A tryptophan sits on a helix of our target, a DUF2442 domain-containing protein from Gammaproteobacteria, with a second tryptophan and several acidic side chains for company. We follow a nanobody at this site through replacements chosen by a script. Nothing here is measured: every structure and every effect on binding is a prediction.

Here is the target: MNTPIDLKLDGKTVARITACSYETPWATGKVEFEDQSLFKKLIAVTSMSSFDLEMDELGLEDDEEERIWNSKLGELGISWDDLKLDHDGRWAISPADSDSQPIFSPRFYESGFMDWRQ

And here is the starting nanobody: QVQLVESGGGLVQAGGSLRLSCAASGNLLSLRTMGWYRQTPGSQRELVATIKNYENFDAGNTNYVDSVKGRFTISGDNAKNTVYLQMSSLKPEDTAVYYCNLKQIDPEEEKRYKYWGQGTQVTVSS

Modelled complex:
Amino acid sequence: MNTPIDLKLDGKTVARITACSYETPWATGKVEFEDQSLFKKLIAVTSMSSFDLEMDELGLEDDEEERIWNSKLGELGISWDDLKLDHDGRWAISPADSDSQPIFSPRFYESGFMDWRQ
Amino acid sequence: QVQLVESGGGLVQAGGSLRLSCAASGNLLSLRTMGWYRQTPGSQRELVATIKNYENFDAGNTNYVDSVKGRFTISGDNAKNTVYLQMSSLKPEDTAVYYCNLKQIDPEEEKRYKYWGQGTQVTVSS
Repeated sequence: MNTPIDLKLDGKTVARITACSYETPWATGKVEFEDQSLFKKLIAVTSMSSFDLEMDELGLEDDEEERIWNSKLGELGISWDDLKLDHDGRWAISPADSDSQPIFSPRFYESGFMDWRQ
Repeated sequence: QVQLVESGGGLVQAGGSLRLSCAASGNLLSLRTMGWYRQTPGSQRELVATIKNYENFDAGNTNYVDSVKGRFTISGDNAKNTVYLQMSSLKPEDTAVYYCNLKQIDPEEEKRYKYWGQGTQVTVSS
């Protein structure tokens, strides 16, 4: 897949991807956002998803789990509305001079990289 | 409300295979994750595998605990709102009650919902 690649959210280009590589089944690339606030939110949403998976192994009572989950949102500085960014149907990539292609499970990191599946 | 119906557990020899199924029904939301957890007596539930946004089923939208990687595969069927756990190369240490889990989020209501199935026993004999 040729770089630079446009990363699209709801059909709108929000970032460019370079330095792509594959580590089956994941694609990885260096991602550059114009809107750094959006990038920070995406990193936080990625972190929230990881935290949610880990929480079930703690054996928490339902009330305690709910409090910890809500506290984590606050810690990450994201709202309930920001969690909508985690919807697979909203994300696509567009290689140079190519049609948009949907992607799945995009994850964003403080390192300036993202990974995803096609 | 959501209901989860599990099936496919049983007794199998070491090295054998089983396929678990979990059918979800009710008010399913678009931001959801389904998965399988397992538990032995006296221990906490352990994550086995999850599949996120399962309406677009793809192996890459999955996670596994290290002890089952390469042996278990989670997959789904959007038309039936069903996820599967294909278990292969089963070992005695895989013996547990397996629970289906569904988590979903309603950002408008600011609610997180979590549902568990009743569990299905998997027993792996030596």

That tryptophan is the target's Trp69. Numbering runs sequentially along each chain, with no antibody scheme. Each step changes the binder and is compared with the parent, the best design so far.

We begin in CDR3 with R112G. Arg112 forms salt bridges with the target's Asp52 and Glu65 and lies against Trp69. The replacement is predicted to weaken binding greatly, and no reliable pose emerges. Glycine offers neither charge nor a packing surface, and may also loosen the loop.

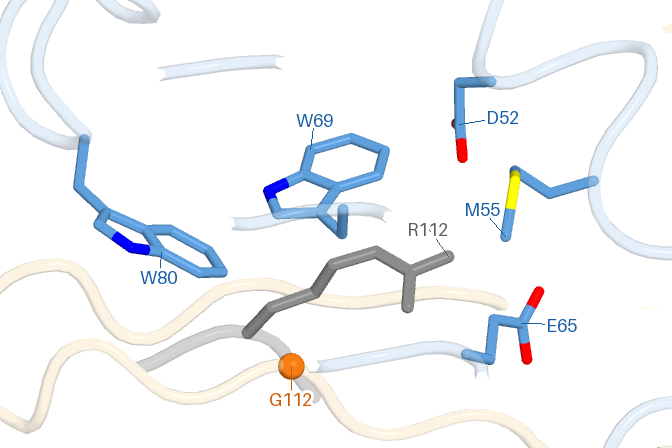
R112G near the target's Asp52, Glu65, Trp69 and Trp80, with the old side chain gray, the new one orange and target residues blue. In every panel, a dashed line is a polar contact in that particular model; the description keeps to bonds found in a majority of the models.

Next is I105F, also in CDR3, where isoleucine rests against the target's Trp69, Trp80 and Leu83. This is predicted to weaken binding. Phenylalanine keeps only Trp69, which suggests that a flat ring fits this spot less well than a branched chain.

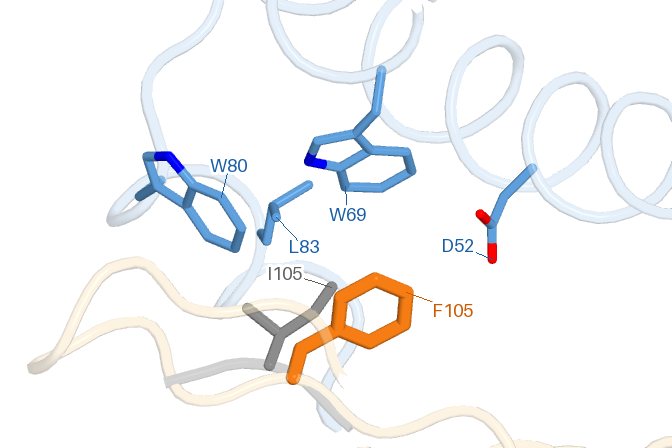
I105F beside the target's Trp69, Trp80 and Leu83.

Now take S30H/K114R. Ser30, in CDR1, grazes the target's His87, while Lys114, in CDR3, pairs with its Asp56 and Glu65. Together they are predicted to strengthen binding, and this design becomes the parent. His30 packs against His87, and Arg114 keeps both salt bridges. Elsewhere, the binder's Leu31 gains the target's Leu83 as Ile105 loses it, and Lys103 adds a salt bridge to the target's Asp52. Fuller packing or arginine's broader charged group could be helping, but we cannot divide the credit.

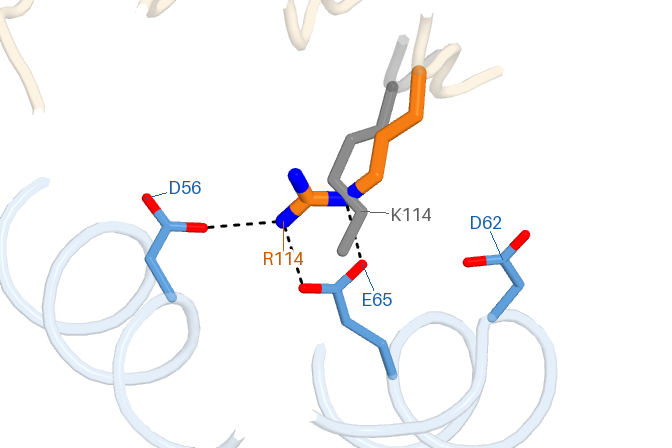
K114R with the target's Asp56, Asp62 and Glu65.

L31N/A59E touches two loops. Leu31, in CDR1, contacts the target's Leu83, Asp86 and His87, and Ala59, in CDR2, makes a backbone hydrogen bond to its Arg117. The pair is predicted to weaken binding sharply. The nanobody adopts a different pose, with neither new residue in steady contact. Losing a hydrophobic anchor is a plausible cause, though either replacement could be responsible.

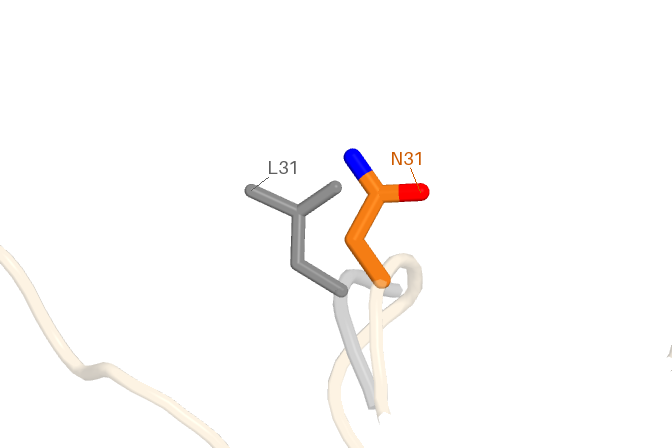
L31N, with the old binder laid onto the new pose and no target residue close enough to draw.

Back in CDR3, we have I105Y/E110P. Ile105 touches both target tryptophans, and Glu110 leans on Trp80. We see a large predicted weakening of binding, with no dependable pose. Tyrosine may share phenylalanine's awkward fit, and proline may distort the loop, but this step cannot separate the two.

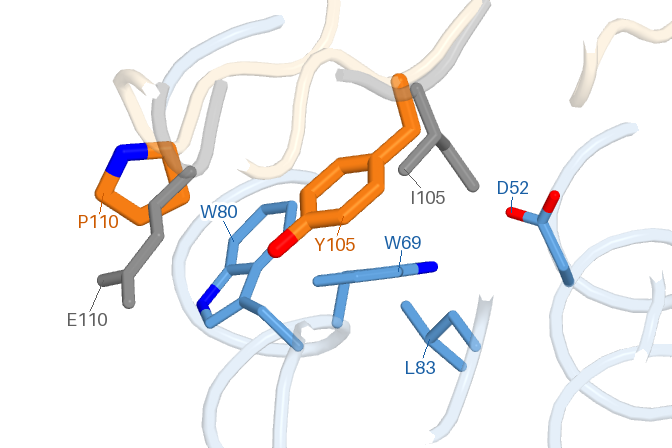
I105Y/E110P laid onto the parent's pose, near the target's Trp69, Trp80 and Leu83.

What about K103L? This CDR3 lysine forms salt bridges with the target's Asp52 and Asp56 and a hydrogen bond to the backbone of Asp52. Leucine is predicted to weaken binding. It only brushes Asp52, and presumably leaves both carboxylates short of a partner.

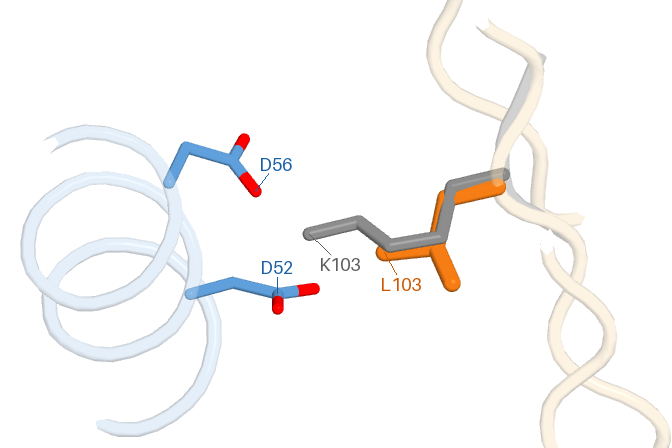
K103L facing the target's Asp52 and Asp56.

With I105L we return to the isoleucine against the target's Trp69 and Trp80. Predicted binding is essentially unchanged, so the parent stays. Leucine reaches both rings, suggesting that either aliphatic side chain of this size will serve.

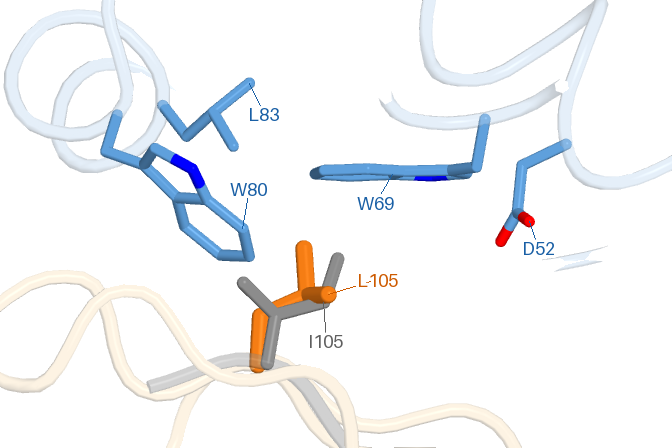
I105L beside the target's Trp69 and Trp80.

T50R/I105N changes that same tryptophan contact along with Thr50, in CDR2, which only skims the target's Leu53 and Asp56. The combination is predicted to weaken binding severely, and the model settles on no trustworthy pose. Asparagine is a polar partner for two aromatic rings, and arginine may be too bulky at position 50; either could account for it.

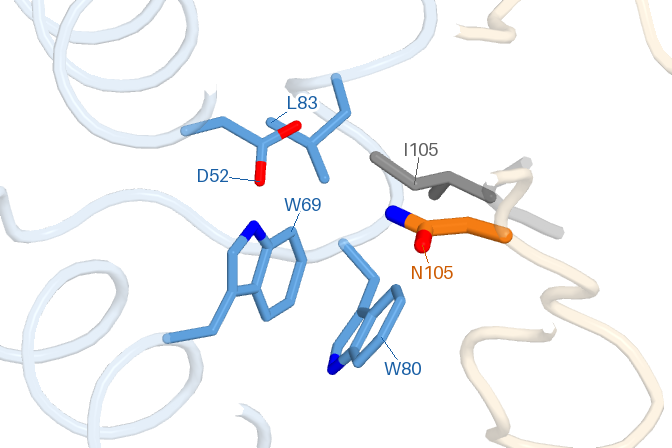
I105N laid onto the parent's pose, near the target's Trp69, Trp80 and Leu83.

Then comes K103H/K111L, both in CDR3. Lys103 holds the target's Asp52 and Asp56, whereas Lys111 has only a glancing contact with its Trp80. Here the prediction is for much weaker binding. His103 packs against both aspartates and hydrogen-bonds to them, but the salt bridges are gone, and Leu111 remains marginal. Histidine is mostly neutral, so, as with K103L, lost charge is a likely factor, although the second replacement may contribute.

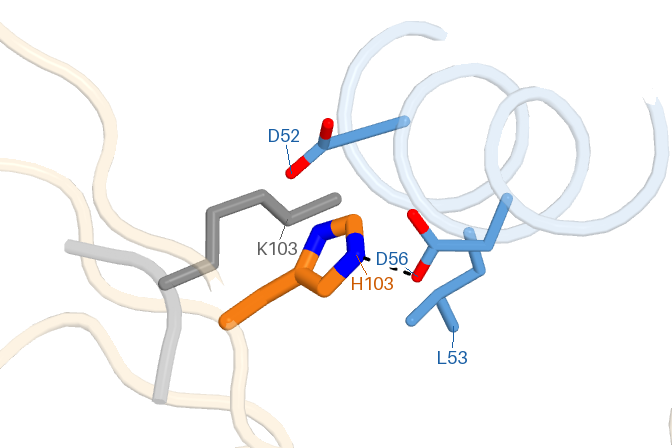
K103H with the target's Asp52, Leu53 and Asp56.

In CDR2, N53D alters an asparagine that lightly touches the target's Asp88. It is predicted to leave binding about where it was, and is not kept. The new aspartate hydrogen-bonds to the target's Ser105 but also presses against the like-charged Asp88, so gain and cost may cancel.

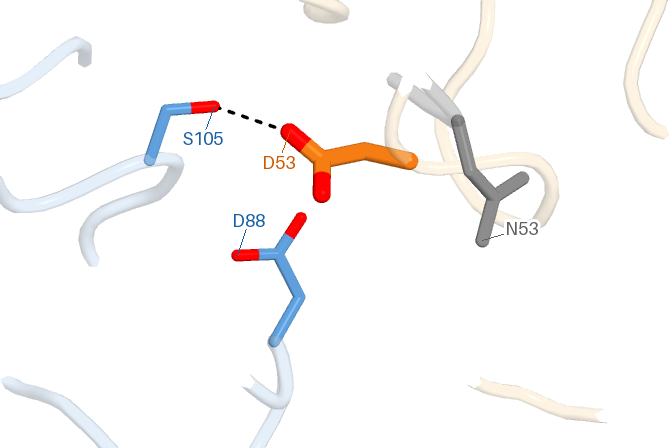
N53D near the target's Asp88 and Ser105.

Next door is Y54L, where tyrosine lies against the target's Asp88 and Ser105. The replacement is predicted to weaken binding by a wide margin, leaving no credible pose. Perhaps a purely nonpolar side chain is ill suited to these polar neighbors.

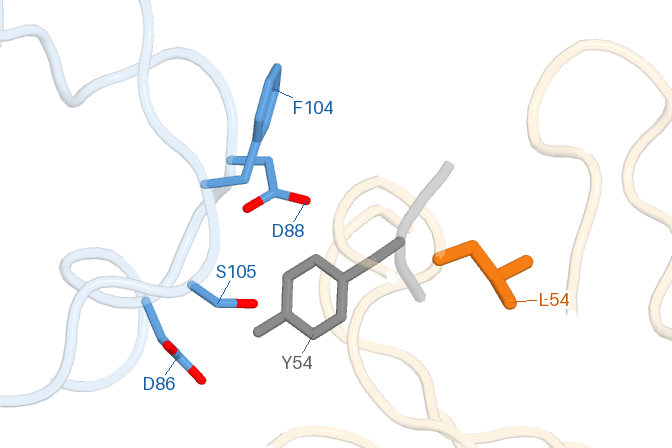
Y54L laid onto the parent's pose, near the target's Asp88, Phe104 and Ser105.

Y54D replaces the same tyrosine, again starting from its contacts with the target's Asp88 and Ser105. This time predicted binding holds roughly level, and the parent keeps its tyrosine. Aspartate packs against the target's Asp88 and Phe104, hydrogen-bonds to Ser105 and forms a salt bridge with Arg117. Taken together, the variants suggest that a polar group matters more here than a ring.

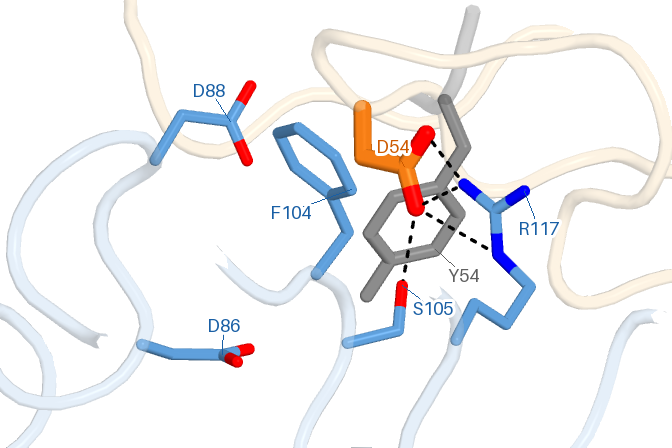
Y54D among the target's Asp88, Phe104, Ser105 and Arg117.

Consider T50E, at the threonine just within reach of the target's Leu53 and Asp56. It is predicted to strengthen binding, and we carry it forward as the parent. Glutamate packs against both residues, while the binder's Glu55 gains the target's Phe104 and its Asn63 hydrogen-bonds to the backbone of Leu53. The longer side chain may fill a gap, enough to outweigh its like charge beside Asp56.

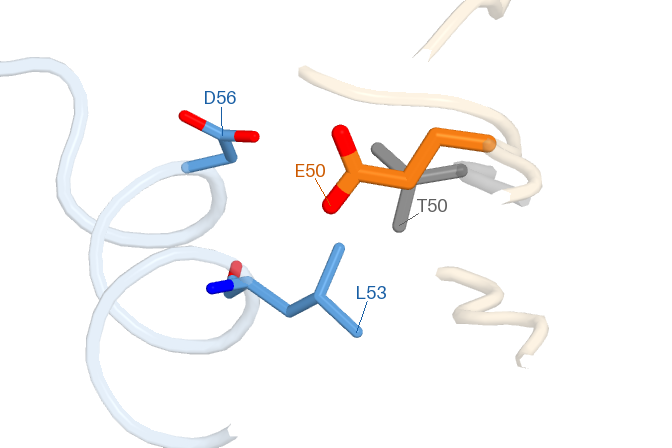
T50E against the target's Leu53 and Asp56.

L31V revisits the CDR1 leucine that sits on the target's Leu83, Asp86 and His87. The computed effect is to weaken binding. Valine makes no steady contact and, despite some new contacts elsewhere, the binder's Lys103 loses its bonds to the target's Asp52. Valine is hydrophobic but shorter, so reach appears to matter.

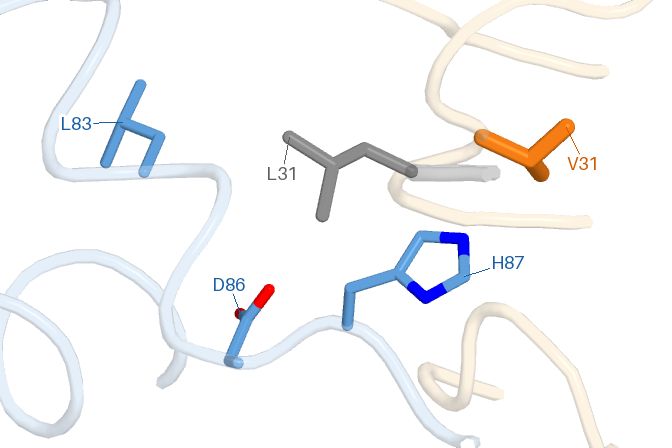
L31V near the target's Leu83, Asp86 and His87.

In E50T/N53I, the outgoing Glu50 touches the target's Leu53 and Asp56, and Asn53 now rests on its Asp88. These replacements are predicted to weaken binding. Threonine retains only Asp56, and isoleucine finds no stable partner. Undoing T50E could be explanation enough, so isoleucine's own effect stays uncertain.

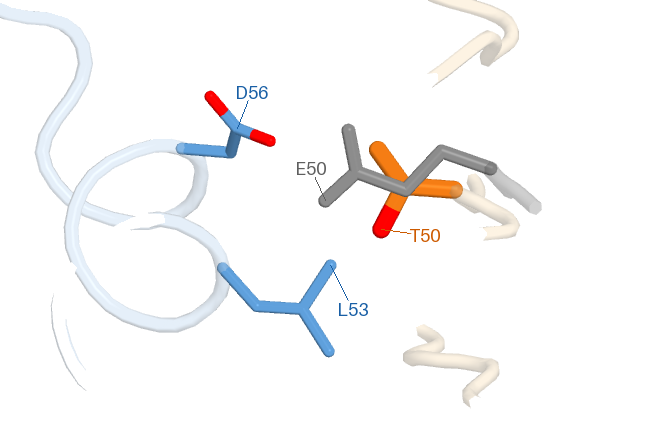
E50T with the target's Leu53 and Asp56.

K52R acts on a CDR2 lysine that hydrogen-bonds to the target's Ser49 and pairs with its Asp86. Predicted binding hardly moves, and the lysine stays. Arginine makes both interactions, so either positive side chain seems adequate.

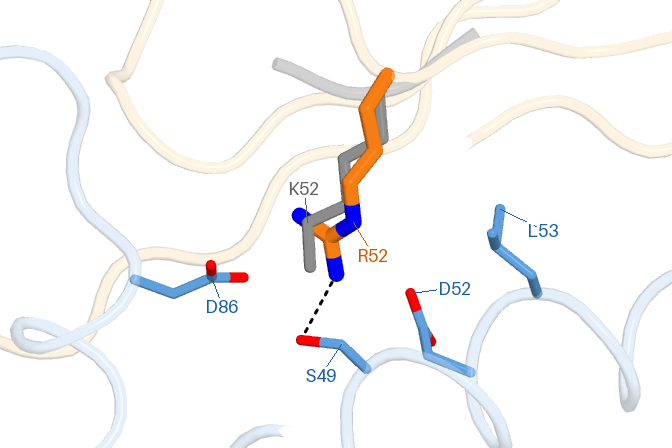
K52R with the target's Ser49 and Asp86.

The best design overall is therefore S30H/T50E/K114R. It has a confidently modelled interface and is predicted to bind far more strongly than the starting nanobody.

Its sequence is: QVQLVESGGGLVQAGGSLRLSCAASGNLLHLRTMGWYRQTPGSQRELVAEIKNYENFDAGNTNYVDSVKGRFTISGDNAKNTVYLQMSSLKPEDTAVYYCNLKQIDPEEEKRYRYWGQGTQVTVSS

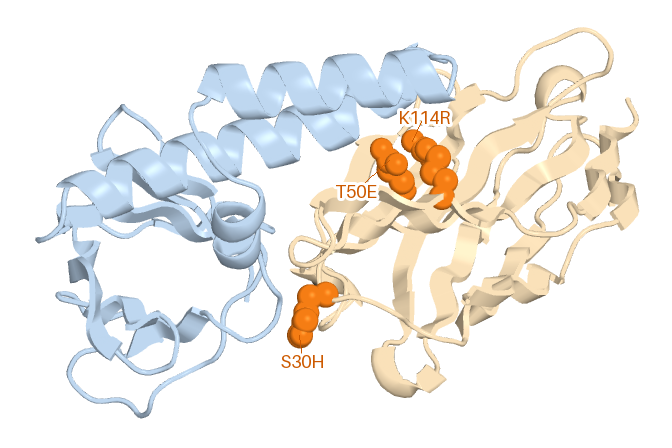
The whole final complex, with the target pale blue, the binder pale orange and side chains that differ from the start as orange spheres.

So what does this target want? The predictions favor positive charge facing its acidic helices: on the binder, Arg112 against Asp52, Glu65, Glu66 and the tryptophans, Lys103 against Asp52 and Asp56, and Arg114 against Asp56 and Glu65, with lysine or arginine at position 52 for Asp86. They favor isoleucine or leucine at binder position 105, on the target's Trp69 and Trp80, and leucine at 31, against its Leu83 and His87. Glutamate is preferred over threonine at binder position 50, and tyrosine or aspartate suits 54. His30 and Arg114 are supported only as a pair.

The predictions argue against removing the charge at binder positions 103 or 112, placing an aromatic ring at 105, shortening Leu31, or putting leucine at 54. And as Glu50 shows, a nearby like charge need not rule out a side chain that packs well.